# Substitutions in a nanobody modelled against a Helicobacter pullorum protein

The target, a DUF6378 domain-containing protein from Helicobacter pullorum, had this sequence: MNNEVKEILEQRGESYGDFNAVSGDFWRMVEIIQKGDAWGNLDYNAKTALIMVTMKLARIINGGLQKDSLLDIQGYIELILKNSVDIKEAK

The starting binder was a 120-residue nanobody: QVQLQESGGGLVQAGGSLRLSCAASGSLDNILSMDWDRQAPGKQRELVATITFSGDTYYADSVKGRFTISRDNAKNTVYLQMNSLKPEDTAVYYCNAFKLDERMGPVIYWGQGTQVTVSS

Predicted complex (target, then binder):
Amino acid sequence: MNNEVKEILEQRGESYGDFNAVSGDFWRMVEIIQKGDAWGNLDYNAKTALIMVTMKLARIINGGLQKDSLLDIQGYIELILKNSVDIKEAK
Amino acid sequence: QVQLQESGGGLVQAGGSLRLSCAASGSLDNILSMDWDRQAPGKQRELVATITFSGDTYYADSVKGRFTISRDNAKNTVYLQMNSLKPEDTAVYYCNAFKLDERMGPVIYWGQGTQVTVSS
Repeated sequence: MNNEVKEILEQRGESYGDFNAVSGDFWRMVEIIQKGDAWGNLDYNAKTALIMVTMKLARIINGGLQKDSLLDIQGYIELILKNSVDIKEAK
Repeated sequence: QVQLQESGGGLVQAGGSLRLSCAASGSLDNILSMDWDRQAPGKQRELVATITFSGDTYYADSVKGRFTISRDNAKNTVYLQMNSLKPEDTAVYYCNAFKLDERMGPVIYWGQGTQVTVSS
């Protein structure tokens, strides 16, 4: 991880206090997700939904399971299944 | 709000090169990535290249090895260097910014586009 990326992650993590734990974890997860070989070529609906799922995960790991976060994740996954054109079959 | 202004398009002969610029202004916090897309007449808009906030790059198969996306953070400008241009690269090229808005979540801001025409 180069120094520029480290500075961005630190700045975003520091900006929010207790909010910083959620924000910091979110941006670290986004960096990991965006490094995936397939990420760049996902359609914009999938990218948008997966970013929202990532935000909900950051909230869950910092604040515990909440029903609205779980229902929101379910909704975003359903949107991907409905609207994305490049969904692969595993078999 | 993010404002994006593309420049550098034009007419070029096959085999030639162009460099597109996308100057960004406004609220530039929490950018997830910036992209170049293109749309030829009668076709769907397609992704050309992406640069993420951490500097990773991705390219459509049709442009790999010929196009390079880069960023100048001091100028808030993203570039697309287009080499070995082909007539099938003829399109309007759009810059976009994928940003996490605190109120609205992930949002995509689009530029107005710049025409690239490659003559045979």

Residues are numbered sequentially along each chain, not by an antibody scheme. Nothing was measured in the laboratory: all structures and binding effects here are computed predictions.

The site was mostly helical. The target offered a largely nonpolar surface around F26, W27, V30, I51 and M52, a more polar stretch from E31 to G40 that included a short loop, and the ring and hydroxyl of Y44. The binder met these with its three CDR loops and part of its framework. Each variant was built on the baseline, the best design so far, and compared with it.

## 1. Position 32

The first substitution was L to M at position 32, in CDR1. The leucine lay against target W27, V30 and I51, and its backbone hydrogen-bonded to target Q34.

The variant ranked lower and was set aside. Methionine kept these contacts except for V30. Its flexible, unbranched chain may have filled the space less snugly.

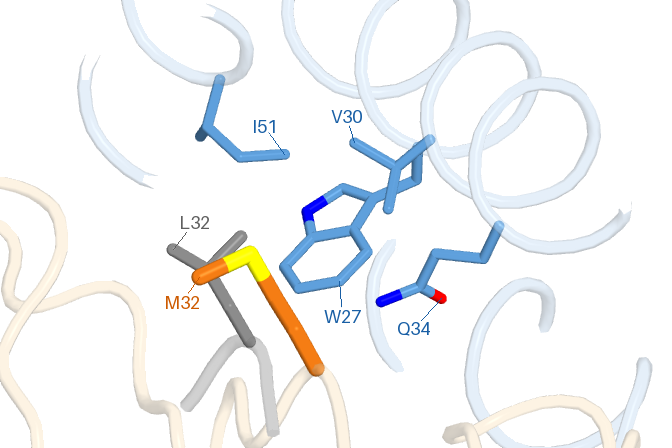
L to M at position 32 near target W27, V30, Q34 and I51, with the old side chain gray, the new one orange and target residues blue. Here and below, any dashes link polar atoms that lie close in one sampled model; a bond that most other predictions lack is treated as absent in the text.

## 2. Position 58

Next came Y to H at position 58, in CDR2. The tyrosine hydrogen-bonded to the backbone of target Q34 and G36 and rested against target D37 and G40.

Predicted binding was stronger, and H58 entered the baseline. Histidine kept the bond to Q34 and the contact with G40, gave up G36 and D37, and reached target W39. A smaller ring that could still hydrogen-bond probably fitted more comfortably beside this loop.

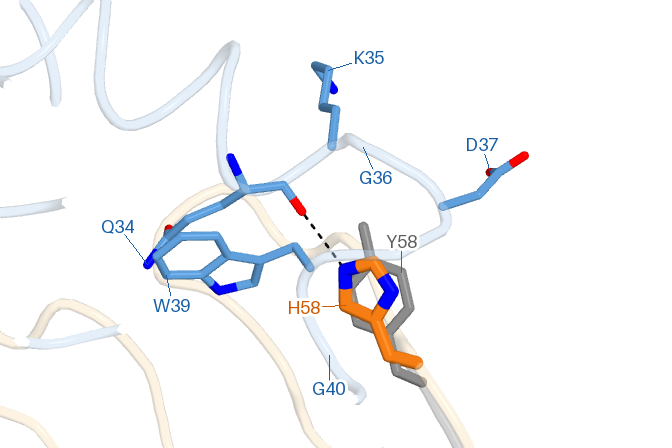
Y to H at position 58, beside target Q34, G36, D37, W39 and G40.

## 3. Position 53

This variant carried F to D at position 53, in CDR2. The phenylalanine lay across target W27, V30 and E31.

It came out far behind in the prediction, and the binder could not be placed reliably. Aspartate likely cost twice, removing a broad nonpolar ring and bringing negative charge near target E31.

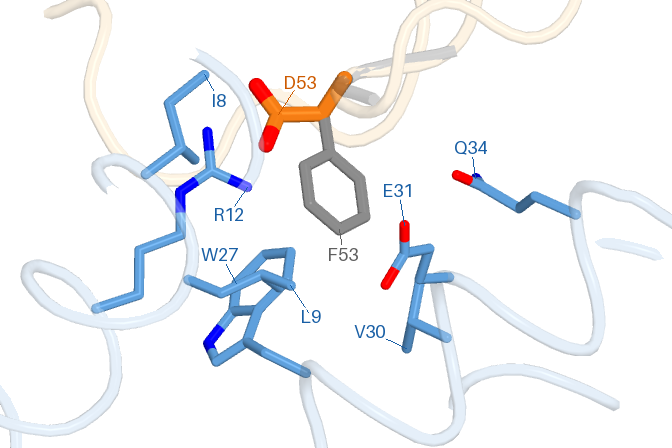
F to D at position 53, overlaid on the baseline pose near target W27, V30 and E31.

## 4. Position 30

In CDR1, the substitution was N to R at position 30. The asparagine touched target W27.

The result was a poorer predicted binder. Arginine also touched W27, so the contacts did not explain the loss.

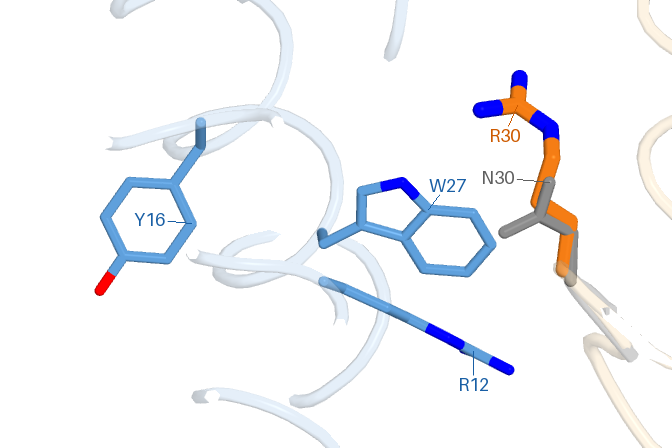
N to R at position 30, with target R12, Y16 and W27.

## 5. Positions 32, 53, 58 and 98

This variant combined L to F at position 32, F to W at position 53, H to Y at position 58 and F to K at position 98. In the baseline, binder L32 and F53 shared target W27, H58 sat by target W39 and G40, and F98 in CDR3 met target K47 and I51.

It ranked far lower, with no dependable binding geometry. Larger rings may have crowded W27, and the new lysine may have repelled K47, but the effects could not be separated.

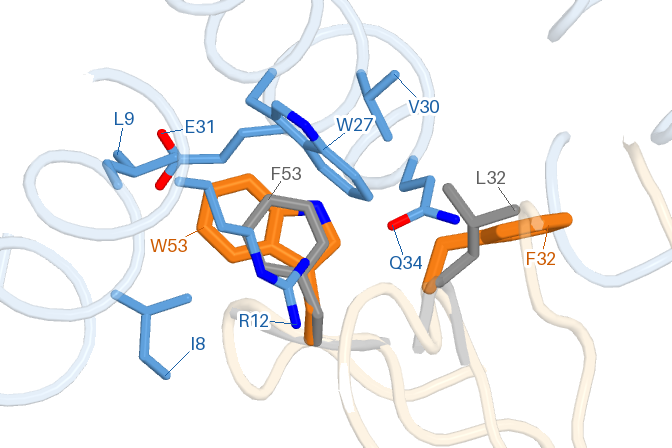
F to W at position 53 and L to F at position 32, overlaid on the baseline pose near target W27, V30 and Q34.

## 6. Position 53

Here the substitution was F to M at position 53, replacing the ring that covered target W27, V30 and E31.

Predicted binding was much weaker. Methionine found no consistent partner on the target, and binder L47 lost its contact with target G40. Together with the aspartate result, this suggested that nonpolar character was not enough and the flat ring mattered.

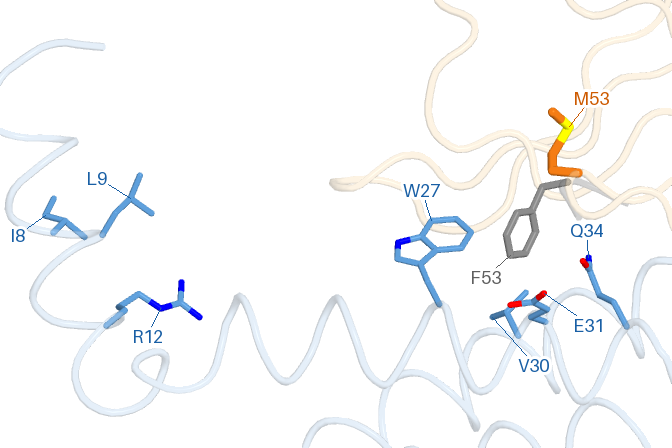
F to M at position 53, near target W27, V30 and E31.

## 7. Positions 54, 96, 105 and 106

The substitutions were S to D at position 54, N to S at position 96, G to R at position 105 and P to L at position 106. Binder S54 touched target E31, and N96 hydrogen-bonded to target Y44. Binder G105 grazed target M52, while P106 nestled against target T48, I51 and M52.

The variant fell far behind in the prediction, and its placement was uncertain. An acid beside E31, a shorter reach toward Y44 and added bulk in CDR3 were all plausible causes.

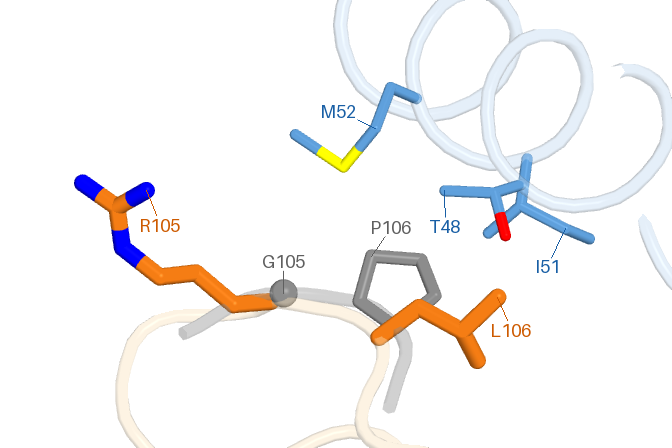
P to L at position 106 and G to R at position 105, overlaid on the baseline pose by target T48, I51 and M52.

## 8. Position 100

This variant made the substitution L to F at position 100, in CDR3. The leucine contacted target F26 and W27.

It came out ahead in the prediction and became the baseline, now carrying H58 and F100. Phenylalanine kept the aromatic partners and extended to target I51 and M55, although binder F98 lost touch with I51. The larger ring probably filled nonpolar space that leucine had left open.

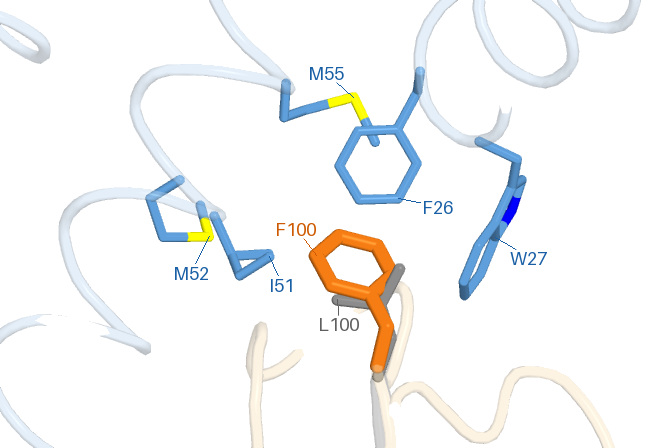
L to F at position 100, among target F26, W27, I51, M52 and M55.

## 9. Positions 32, 52, 56 and 105

The set was L to Q at position 32, T to K at position 52, D to Y at position 56 and G to I at position 105. Binder L32 met target W27 and I51, T52 touched target Q34, D56 formed a salt bridge with target K35, and G105 brushed target M52.

This was a much poorer predicted binder, for which no trustworthy complex emerged. A polar amide on a nonpolar surface and the loss of the charge pair could both have contributed.

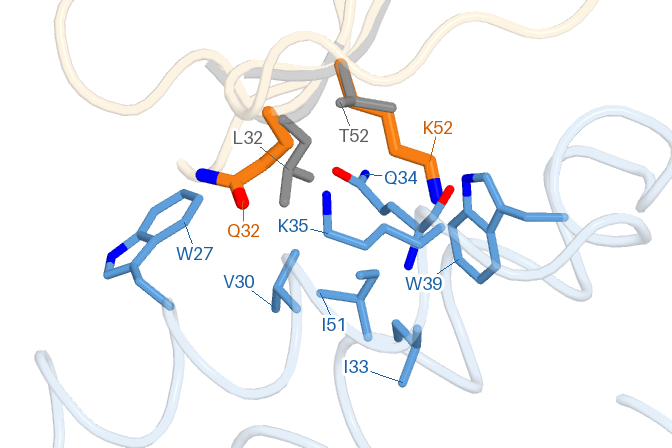
L to Q at position 32 and T to K at position 52, overlaid on the baseline pose near target W27, Q34, K35 and I51.

## 10. Positions 30, 32, 53 and 98

This variant joined N to V at position 30, L to M at position 32, F to W at position 53 and F to Y at position 98. Binder N30, L32 and F53 all bordered target W27, and F98 lay against target K47.

It ranked far below the baseline, and the binder's position was unresolved. M32 had already been unfavorable alone, and altering several neighbors of W27 at once may have compounded that.

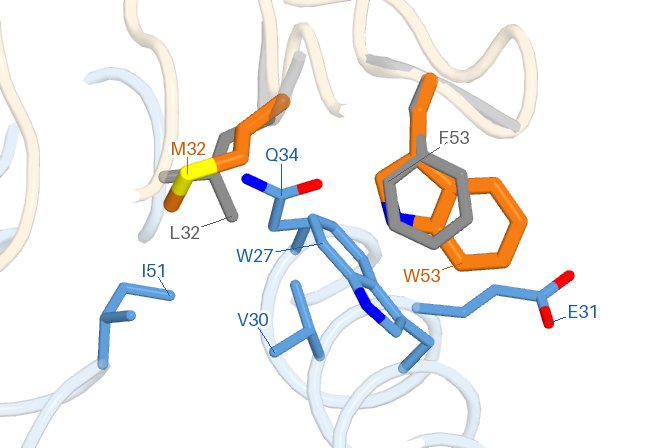
L to M at position 32 and F to W at position 53, overlaid on the baseline pose around target W27, V30 and E31.

## 11. Position 56

The substitution was D to T at position 56, in CDR2. The aspartate lay against target K35 and formed a salt bridge with it.

Predicted binding was weaker. Threonine still touched K35 but, being neutral, could not pair with its charge, which was the likely cost. A new contact between binder H58 and target D37 did not make up for it.

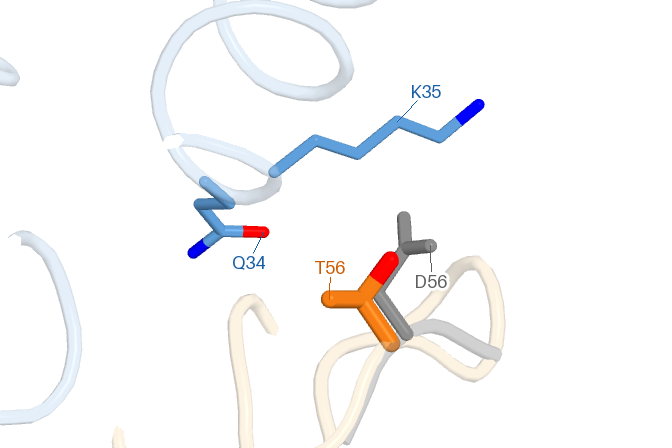
D to T at position 56, next to target Q34 and K35.

## 12. Positions 30, 35, 53 and 98

Here N to W at position 30 accompanied D to V at position 35, F to W at position 53 and F to Y at position 98. Binder N30 and F53 touched target W27, D35 hydrogen-bonded to target Y44, and F98 met target K47.

The combination came out far behind in the prediction and gave no reliable docking arrangement. Valine's side chain could not hydrogen-bond to Y44, and the tryptophans may have been too bulky. Every variant containing W53 fared badly, though none tested it alone.

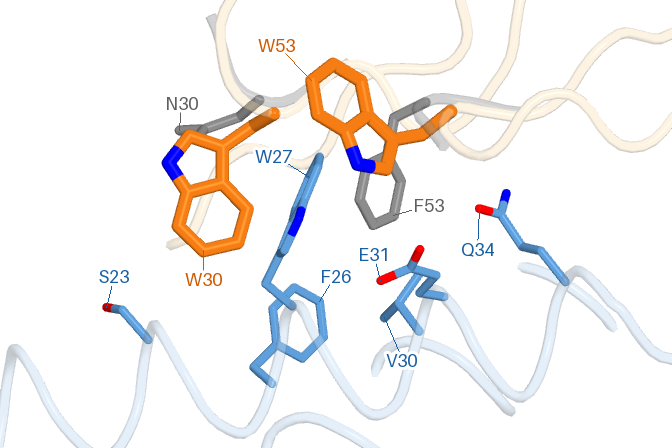
F to W at position 53 and N to W at position 30, overlaid on the baseline pose near target F26, W27 and V30.

## 13. Position 106

This time P to L at position 106 was made by itself. The proline fitted against target T48, I51 and M52.

The variant ranked much lower. Leucine kept T48 and I51 but lost M52. Binder F100 also came away from target W27 and I51, while L32 gained target V30. The longer side chain probably disturbed the seating of CDR3, and it may have contributed to the result of variant 7.

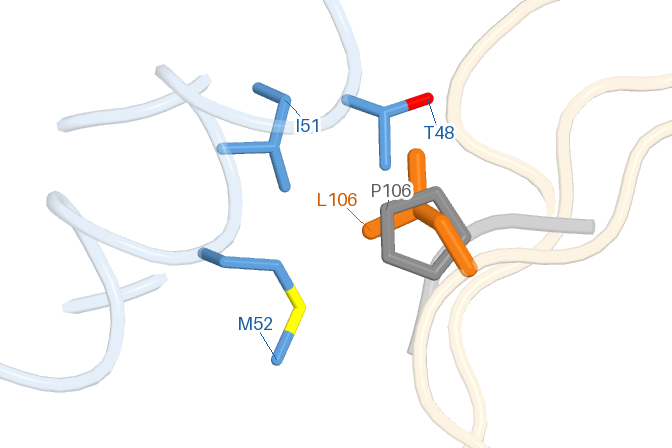
P to L at position 106, against target T48, I51 and M52.

## 14. Positions 31, 52, 53 and 98

The substitutions were I to T at position 31, T to F at position 52, F to I at position 53 and F to W at position 98. Binder I31 skimmed target W27, T52 touched target Q34, F53 covered target W27, V30 and E31, and F98 met target K47.

Predicted binding was far weaker, and the binder shifted. Its F52 reached target E31, Q34 and K35, and W98 reached target Y44, K47 and I51, but I53 retained only W27. Hydrogen bonds from binder D37 to target Y44 and from binder H58 to target Q34 disappeared. The larger rings seemed to gain contacts at the expense of the original fit.

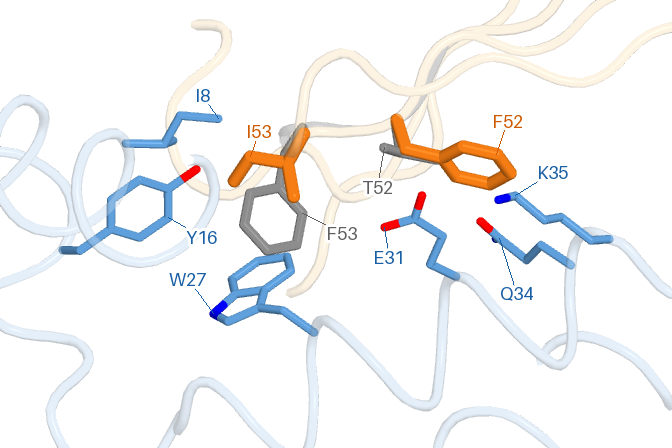
F to I at position 53 and T to F at position 52, with the old binder overlaid on the new pose near target W27, E31, Q34 and K35.

## 15. Positions 32, 35, 53 and 100

This variant grouped L to I at position 32, D to G at position 35, F to L at position 53 and F to A at position 100. Binder L32, F53 and F100 surrounded target W27, and D35 hydrogen-bonded to target Y44.

It was a far poorer predicted binder and could not be positioned with confidence. Removing aromatic rings along with a hydrogen-bonding group probably stripped away too much of the interface.

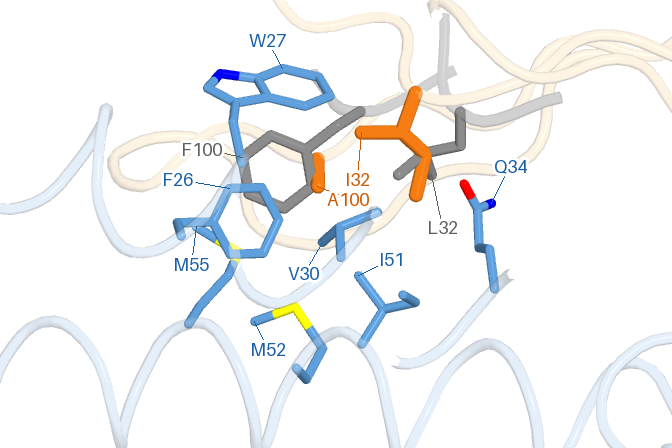
L to I at position 32 and F to A at position 100, overlaid on the baseline pose by target F26, W27, I51 and M55.

## 16. Position 58

The substitution was H to K at position 58. The histidine hydrogen-bonded to the backbone of target Q34 and lay against target W39 and G40.

The variant came out behind in the prediction. Lysine instead bonded to the backbone of target K35 and G36 and formed a salt bridge with target D37. These exposed polar contacts were apparently worth less than a compact ring seated by W39 and G40.

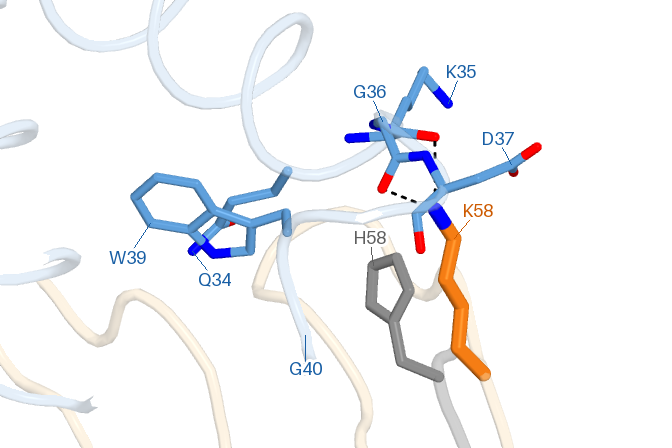
H to K at position 58, beside target Q34, K35, G36, D37, W39 and G40.

## 17. Positions 31, 56, 98 and 106

This variant brought together I to L at position 31, D to T at position 56, F to M at position 98 and P to V at position 106. Binder I31 grazed target W27, D56 paired with target K35, F98 met target K47, and P106 sat against target T48, I51 and M52.

It ranked higher, and the whole set was carried forward. Binder L31 still only grazed W27, and T56 touched K35 without a salt bridge. Binder M98 added target Y44 to its K47 contact, and V106 kept all of proline's partners, although F100 lost I51.

Because T56 alone had been unfavorable, the other substitutions presumably outweighed it, but none could be credited individually. Valine's compactness may explain why it was accommodated where leucine was not.

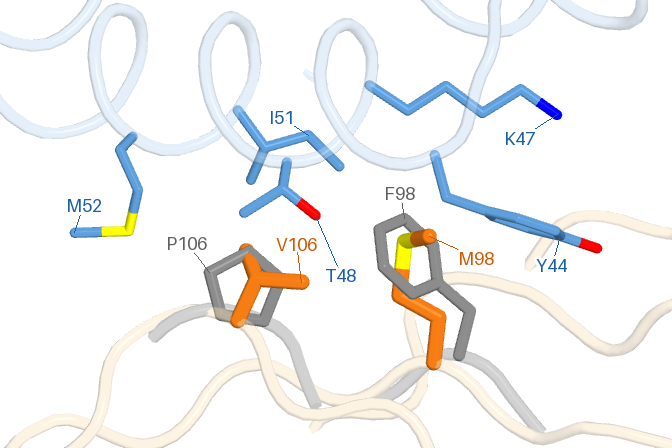
P to V at position 106 and F to M at position 98, with target Y44, K47, T48, I51 and M52.

## The final design

Variant 17 was the best overall, with this sequence: QVQLQESGGGLVQAGGSLRLSCAASGSLDNLLSMDWDRQAPGKQRELVATITFSGTTHYADSVKGRFTISRDNAKNTVYLQMNSLKPEDTAVYYCNAMKFDERMGVVIYWGQGTQVTVSS

It differed from the start at L31, T56, H58, M98, F100 and V106. Its predicted binding was far stronger than the starting nanobody's, and its interface was modelled with confidence.

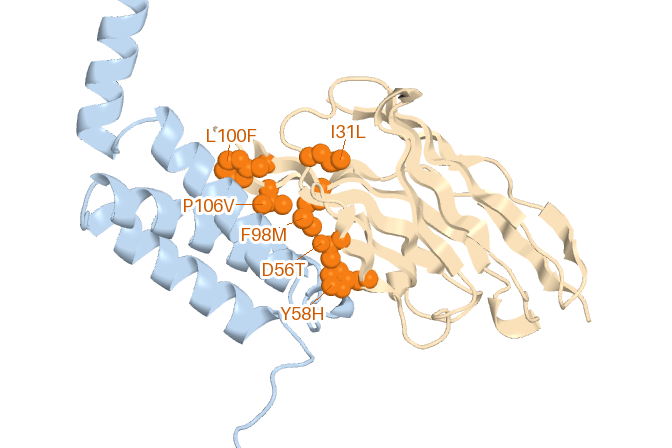
The whole final complex, with the target pale blue, the binder pale orange and the side chains that differ from the start as orange spheres.

## What this target wants from a binder

The predictions favored well-fitted nonpolar side chains around target W27. Binder position 53 needed phenylalanine, as every variant replacing it ranked far lower. Leucine was preferred at binder position 32, and phenylalanine at position 100, facing target F26, W27, M52 and M55. Binder position 106 suited a compact residue, proline or valine, against target T48, I51 and M52.

On the polar side, the predictions favored histidine at binder position 58, bonded to the backbone of target Q34 and resting by W39 and G40. Aspartate at binder position 56 helped opposite target K35, but was dispensable in the final combination. Target Y44 stayed hydrogen-bonded to binder D35, D37 and N96 and flanked by M98, I108 and W110. That cluster looked worth preserving, though its members were never changed singly.

The predictions argued against losing the ring at binder position 53, and against methionine at 32, arginine at 30, lysine at 58 and leucine at 106. Variants that altered several close partners of target W27 together consistently ranked far lower, and new contacts did not help when they came with the loss of an established fit.